Engineer: The target is a type II toxin-antitoxin system RelE/ParE family toxin from Pseudomonadota.

Target sequence: MRLVISPMAEQDIEEIGDYIALDNPARALSFIEELYQQCRRIGETPKLYRRRDELGKGVRGCPYGRYLIVFSNKQDEARIERVLHMARDPGPHFAE

Starting minibinder: QLNYNLKSFTHDIIEYEVIFRKVVQTPDGPEFFVRFRGVAADGRAARLFMLFDPDGTVTIRAEIQDHPADQ

Modelled complex:
Amino acid sequence: MRLVISPMAEQDIEEIGDYIALDNPARALSFIEELYQQCRRIGETPKLYRRRDELGKGVRGCPYGRYLIVFSNKQDEARIERVLHMARDPGPHFAE
Amino acid sequence: QLNYNLKSFTHDIIEYEVIFRKVVQTPDGPEFFVRFRGVAADGRAARLFMLFDPDGTVTIRAEIQDHPADQ
Repeated sequence: MRLVISPMAEQDIEEIGDYIALDNPARALSFIEELYQQCRRIGETPKLYRRRDELGKGVRGCPYGRYLIVFSNKQDEARIERVLHMARDPGPHFAE
Repeated sequence: QLNYNLKSFTHDIIEYEVIFRKVVQTPDGPEFFVRFRGVAADGRAARLFMLFDPDGTVTIRAEIQDHPADQ
């Protein structure tokens, strides 16, 4: 199974790392490593992860810490689309 | 400013630009996180992340992307 990390997901990962580095440079690097490792695991067995059709056709999600790795799986490719911060409260970001 | 030679973890990255850096003071000294944008020898974009510990240890993570640089 081919793994592709989208430009938007790469930017998400970079922004997460930069944010953590404001207070904890060592944790920023270790968390970036963990996110990339989880992306590789998704690419190995993408169908083990829960479908999230409410986020888009063919979309699946993998929670990791306070983040959700959003990916699609078509043919022989798993594509990481976004890495999004999950809200603790299901508040106004879903009010649309 | 960081001047570490990146060839020790990959010989395929030939250009580097610092995009983000942050230093945090710890009881043992300064700790640095640096993120670079790079270009692999085959023209693909690369992302590089570096951590410099107070004891002089440098940890580097490089990711080669599936698209040309500037995309």

All structures and binding outcomes here are computed, not measured.

The binder's loop residue Gln65 rests against target Glu10. What would you expect from Q65R?

Analyst: Expect weaker binding, likely. No reliable pose emerges, so contacts cannot explain why arginine loses beside an acidic residue.

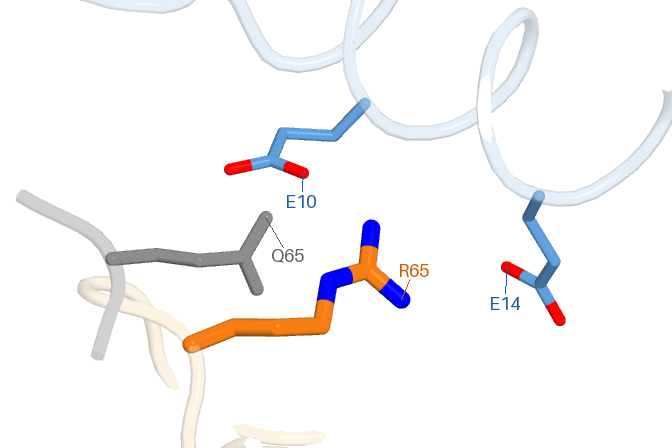
Q65R near target Glu10 and Glu14, with the old side chain gray, the new one orange and target residues blue. Here and below, any dashes link polar atoms that lie close in one sampled model; the text follows the consensus of the predictions, so the two can differ.

Engineer: Binder Glu63, on strand 5, touches target Tyr36. Is my colleague right that E63Y binds more poorly than the running best?

Analyst: No, predicted binding is far stronger, and this becomes the running best. Tyr63 still meets Tyr36, while binder Gln65 gains a hydrogen bond to the target's Ile5 backbone. Pairing aromatic rings and removing negative charge near an acidic surface may both help.

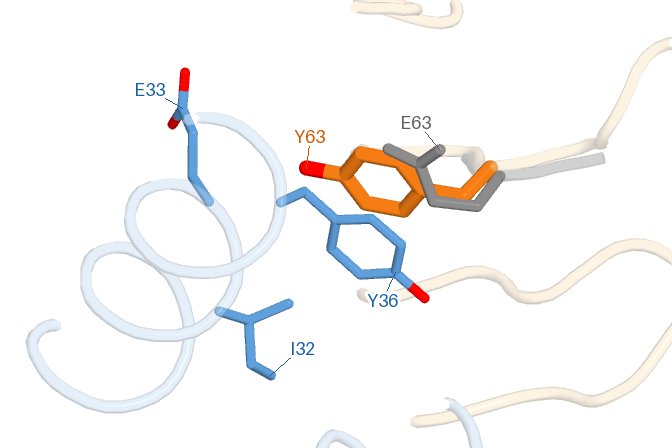
E63Y with target Ile32, Glu33 and Tyr36.

Engineer: Binder Leu51, on strand 4, covers target Pro25, Ala26 and Leu29. After L51V, how well does the design bind?

Analyst: Far less well, by prediction. Valine keeps those partners, but contacts elsewhere go, including that backbone hydrogen bond. The shorter side chain may shift how the sheet sits.

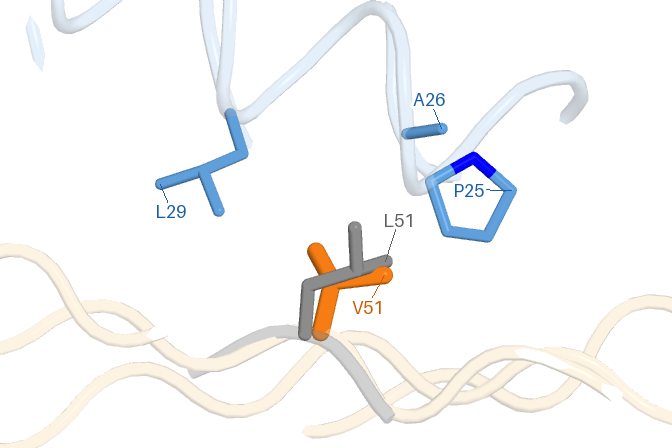
L51V with target Pro25, Ala26 and Leu29.

Engineer: Binder Glu31, on strand 3, touches target Pro25. In which direction does E31N push binding?

Analyst: Predicted binding stays about level. Asparagine also touches Pro25, suggesting the charge is dispensable. Glu31 stays.

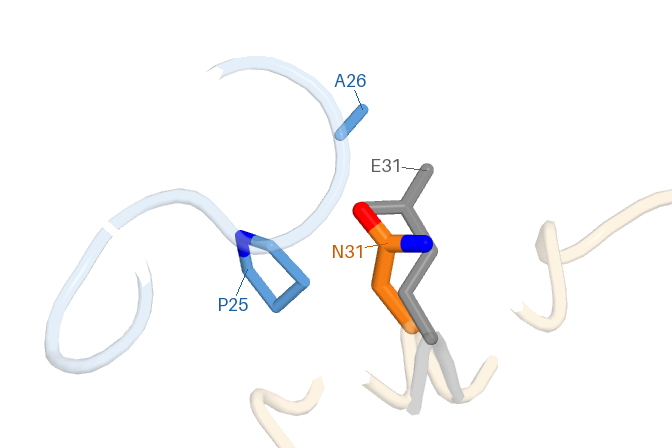
E31N with target Pro25 and Ala26.

Engineer: Binder Phe33, on strand 3, nestles among target Gly17, Ala21, Pro25, Ala28 and Ile32. Is F33W worth pursuing?

Analyst: No, modelled binding is far worse, with no dependable pose. Tryptophan is probably too bulky for this hollow between helices.

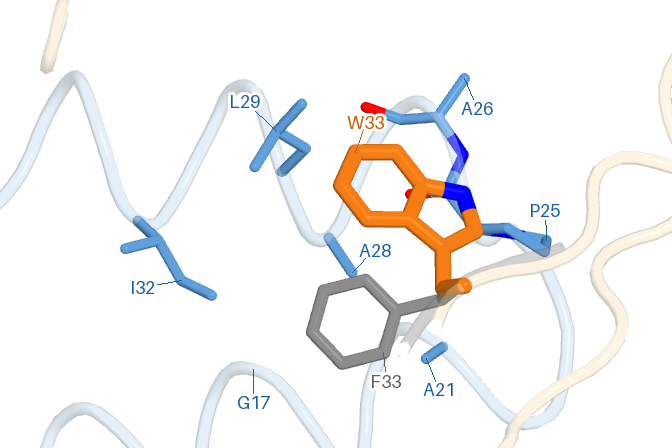
F33W overlaid on the earlier pose, with target Gly17, Ala21, Pro25, Ala28 and Ile32.

Engineer: Binder Phe20, on strand 2, touches target Asp18, and binder Tyr63 meets target Tyr36. What would you expect from F20R with Y63L?

Analyst: Expect much weaker binding. The binder's placement becomes uncertain. Losing two aromatic faces may cost packing, but neither replacement can be blamed alone.

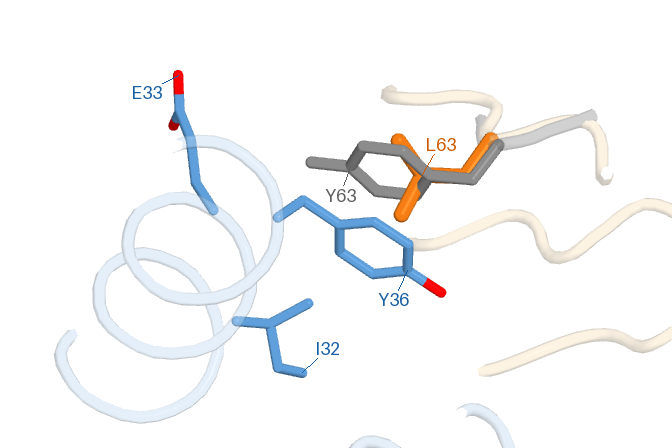
Y63L overlaid on the earlier pose, with target Ile32, Glu33 and Tyr36.

Engineer: Binder Leu51 and strand 5's Arg61 both touch target Leu29, and Arg61 forms a salt bridge with target Glu33. Does L51S with R61A bind more poorly, as my colleague thinks?

Analyst: Yes, far more poorly in the prediction, without a trustworthy pose. Lost hydrophobic cover, lost charge pairing or both could be responsible.

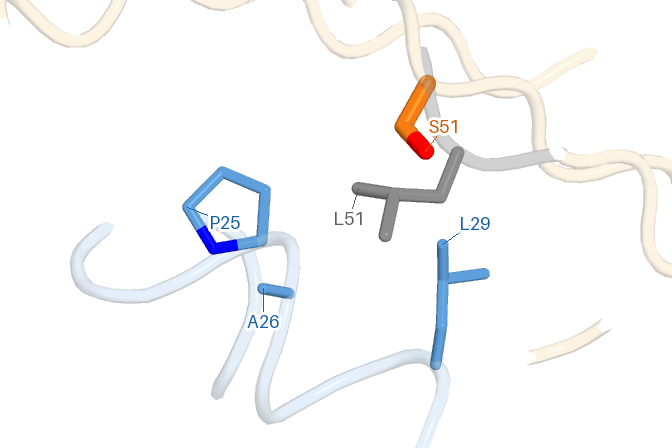
L51S with target Pro25, Ala26 and Leu29.

Engineer: Binder Arg35, on strand 3, forms salt bridges with target Glu14 and Asp18. After R35L, how well does the design bind?

Analyst: It is predicted to bind far less well, and no clear pose emerges. Leucine cannot pair with those acids, which probably explains the loss.

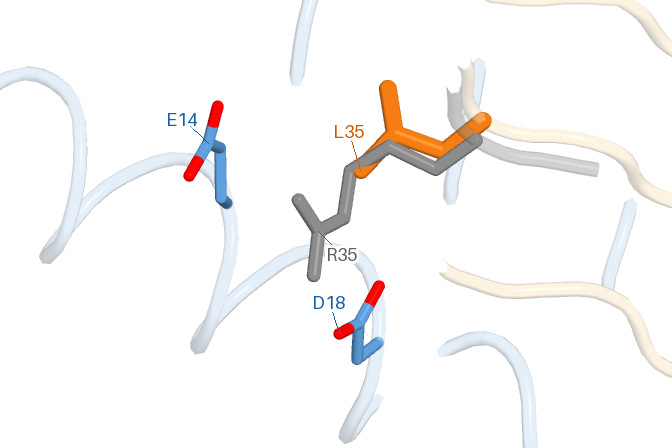
R35L overlaid on the earlier pose, with target Glu14 and Asp18.

Engineer: Binder Arg47, on strand 4, pairs with target Glu10 and Glu14, while binder Tyr63 lies against target Tyr36. In which direction do R47K and Y63R together push binding?

Analyst: Computed binding hardly moves, so neither is kept. Lys47 retains both salt bridges, and Arg63 adds one to Glu10 while still touching Tyr36. Losses elsewhere, including binder Arg37's bridge to Glu14, may offset the gain.

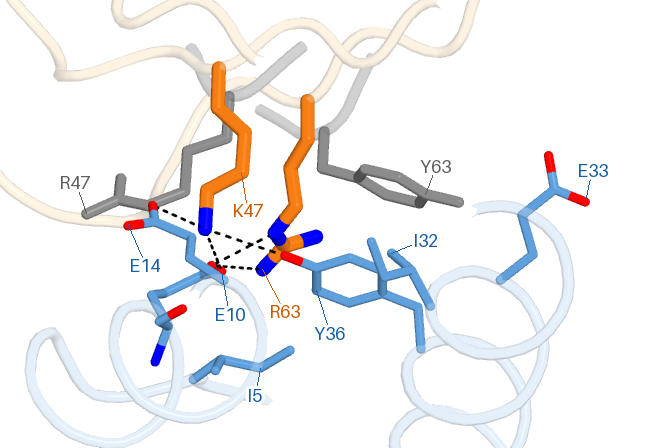
R47K and Y63R with target Glu10, Glu14 and Tyr36.

Engineer: Binder Phe32, on strand 3, only grazes target Pro25. Is F32A worth pursuing?

Analyst: Yes, predicted binding improves, making this the running best. Alanine is equally peripheral, but binder Glu31 gains a hydrogen bond to the target's Ala26 backbone, and binder Leu2 reaches target Ile5. Removing bulk may let neighbours settle closer.

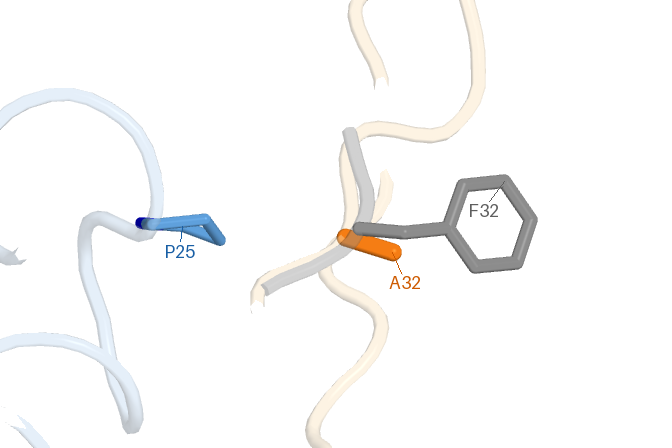
F32A with target Pro25.

Engineer: Binder Arg61 lies against target Leu29 and pairs with Glu33. What would you expect from R61N?

Analyst: Expect roughly unchanged binding, so Arg61 stays. Asparagine keeps the Leu29 contact but loses the salt bridge. Binder Lys7 and Tyr63 now reach Glu33, perhaps compensating.

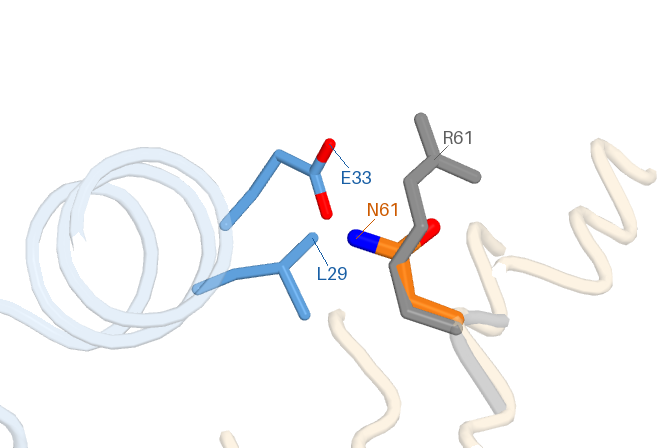
R61N with target Leu29 and Glu33.

Engineer: Binder Phe33 fills the hollow between the target's helices. Is my colleague right that F33M weakens binding?

Analyst: Yes, modelled binding falls sharply. Methionine retains target Ala21 and Pro25 but misses Gly17, Ala28 and Ile32. A flexible chain apparently cannot substitute for the broad ring.

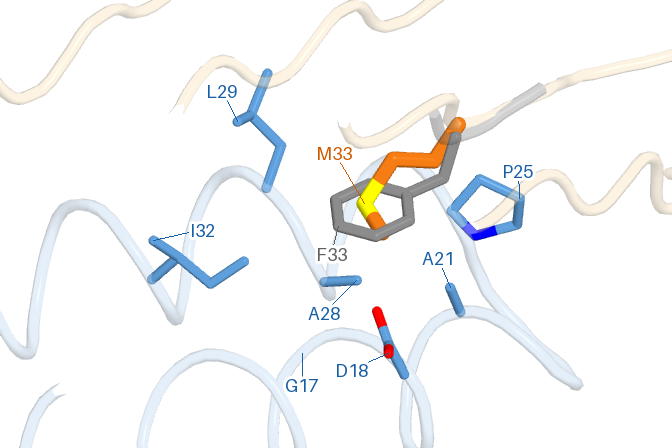
F33M with target Gly17, Ala21, Pro25, Ala28 and Ile32.

Engineer: Binder Gln65 hydrogen-bonds to the target's Ile5 backbone and Glu10. After Q65S, how well does the design bind?

Analyst: Better, by prediction, and it becomes the running best. Serine keeps only the Glu10 bond, while binder His67 now touches target Pro7 and also bonds to Glu10. A short polar residue may let the loop approach more closely.

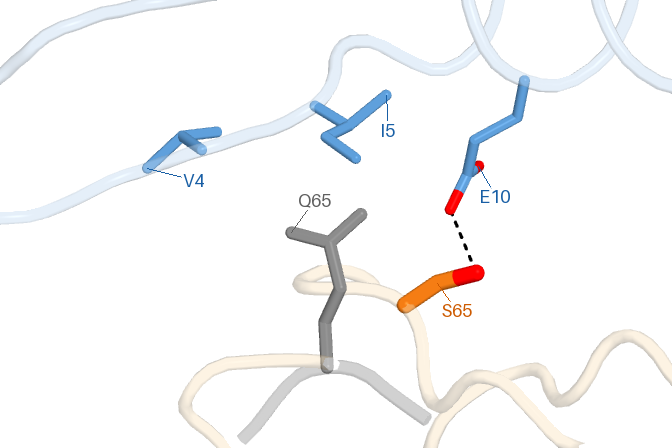
Q65S with target Val4, Ile5 and Glu10.

Engineer: Binder Phe33 still spans the hollow from target Gly17 to Ile32. In which direction does F33I push binding?

Analyst: Downward, in the prediction. Isoleucine reaches only target Pro25, suggesting that hydrophobicity without the ring's shape is insufficient.

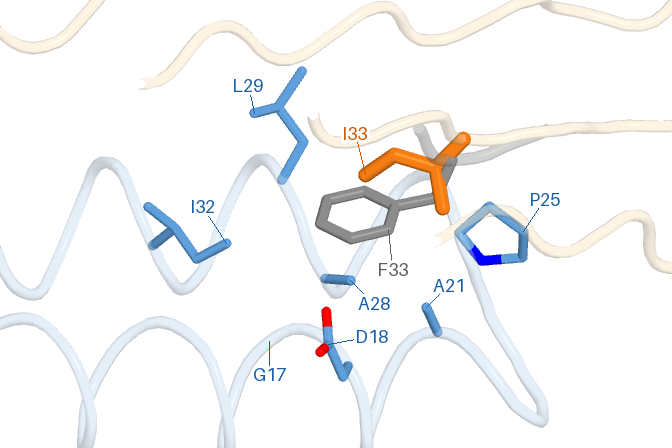
F33I with target Gly17, Ala21, Pro25, Ala28 and Ile32.

Engineer: Binder Ile13, in a loop, and Ile19, on strand 2, make no lasting target contact. Is I13G with I19K worth pursuing?

Analyst: Yes, computed binding improves, and both join the running best. Neither new residue steadily touches the target, so contacts do not explain the gain, and neither replacement can take sole credit.

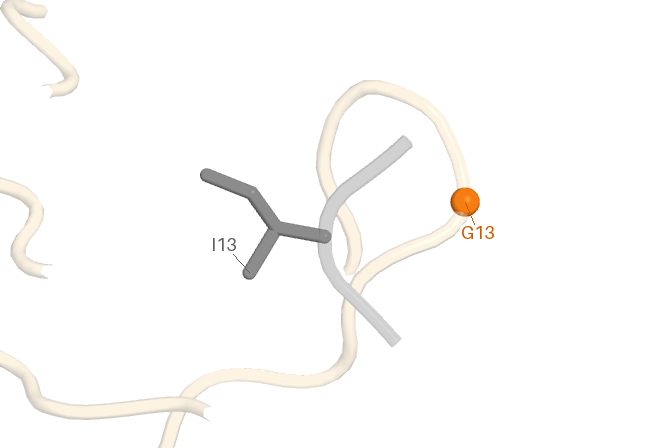
I13G with the old binder overlaid on the new pose and no target residue close enough to draw.

Engineer: Binder Phe49, on strand 4, touches target Leu29 and Ile32, and binder Tyr63 meets target Tyr36. What would you expect from F49W with Y63R?

Analyst: Expect about the same binding, so neither is kept. Trp49 additionally reaches Tyr36. Arg63 pairs with target Glu10 as binder Arg47 loses that bridge, possibly an even exchange.

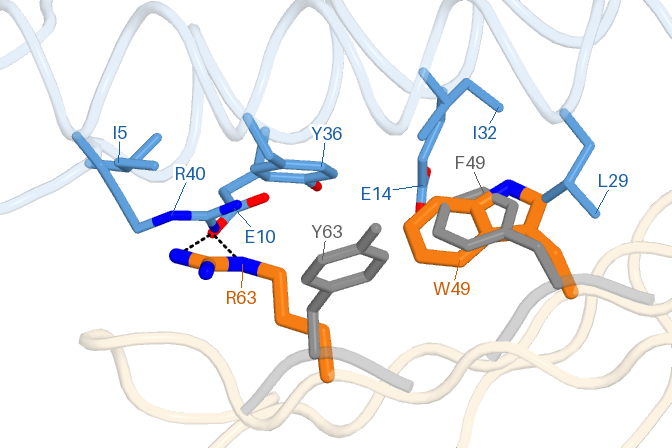
F49W and Y63R with target Glu10, Leu29, Ile32 and Tyr36.

Engineer: Which design is best overall?

Analyst: The one carrying E63Y, F32A, Q65S, I13G and I19K, which is predicted to bind far better than the start, with a confidently modelled interface.

Its sequence: QLNYNLKSFTHDGIEYEVKFRKVVQTPDGPEAFVRFRGVAADGRAARLFMLFDPDGTVTIRAYISDHPADQ

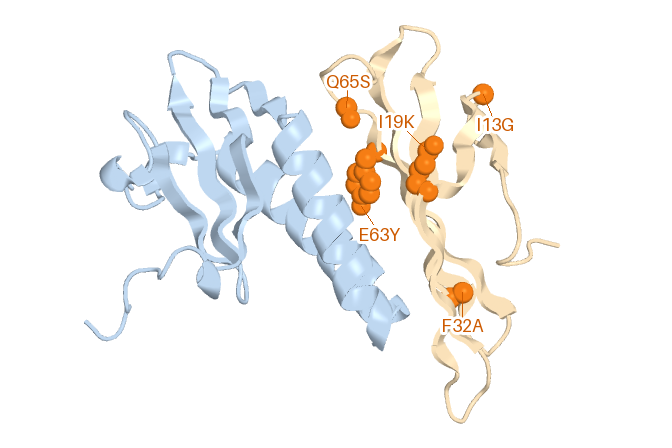
The final complex, with the target pale blue, the binder pale orange and side chains differing from the start as orange spheres.

Engineer: What does this target want from a binder?

Analyst: The predictions favor a sheet with a closely fitted hydrophobic centre. Binder Phe33 fills the hollow around target Ala21, Pro25 and Ala28, while binder Leu51 and Phe49 cover target Leu29. Alongside, binder Arg35, Arg37 and Arg47 supply positive charge to the target's acidic stretch of Glu10, Glu14 and Asp18.

On the binder's periphery, they favor tyrosine over glutamate at 63, alanine over phenylalanine at 32, and a small polar serine at 65. Positions 31 and 61 tolerate asparagine. They argue against tryptophan, methionine or isoleucine at 33, shortening Leu51, replacing Arg35 with leucine, and arginine at 65.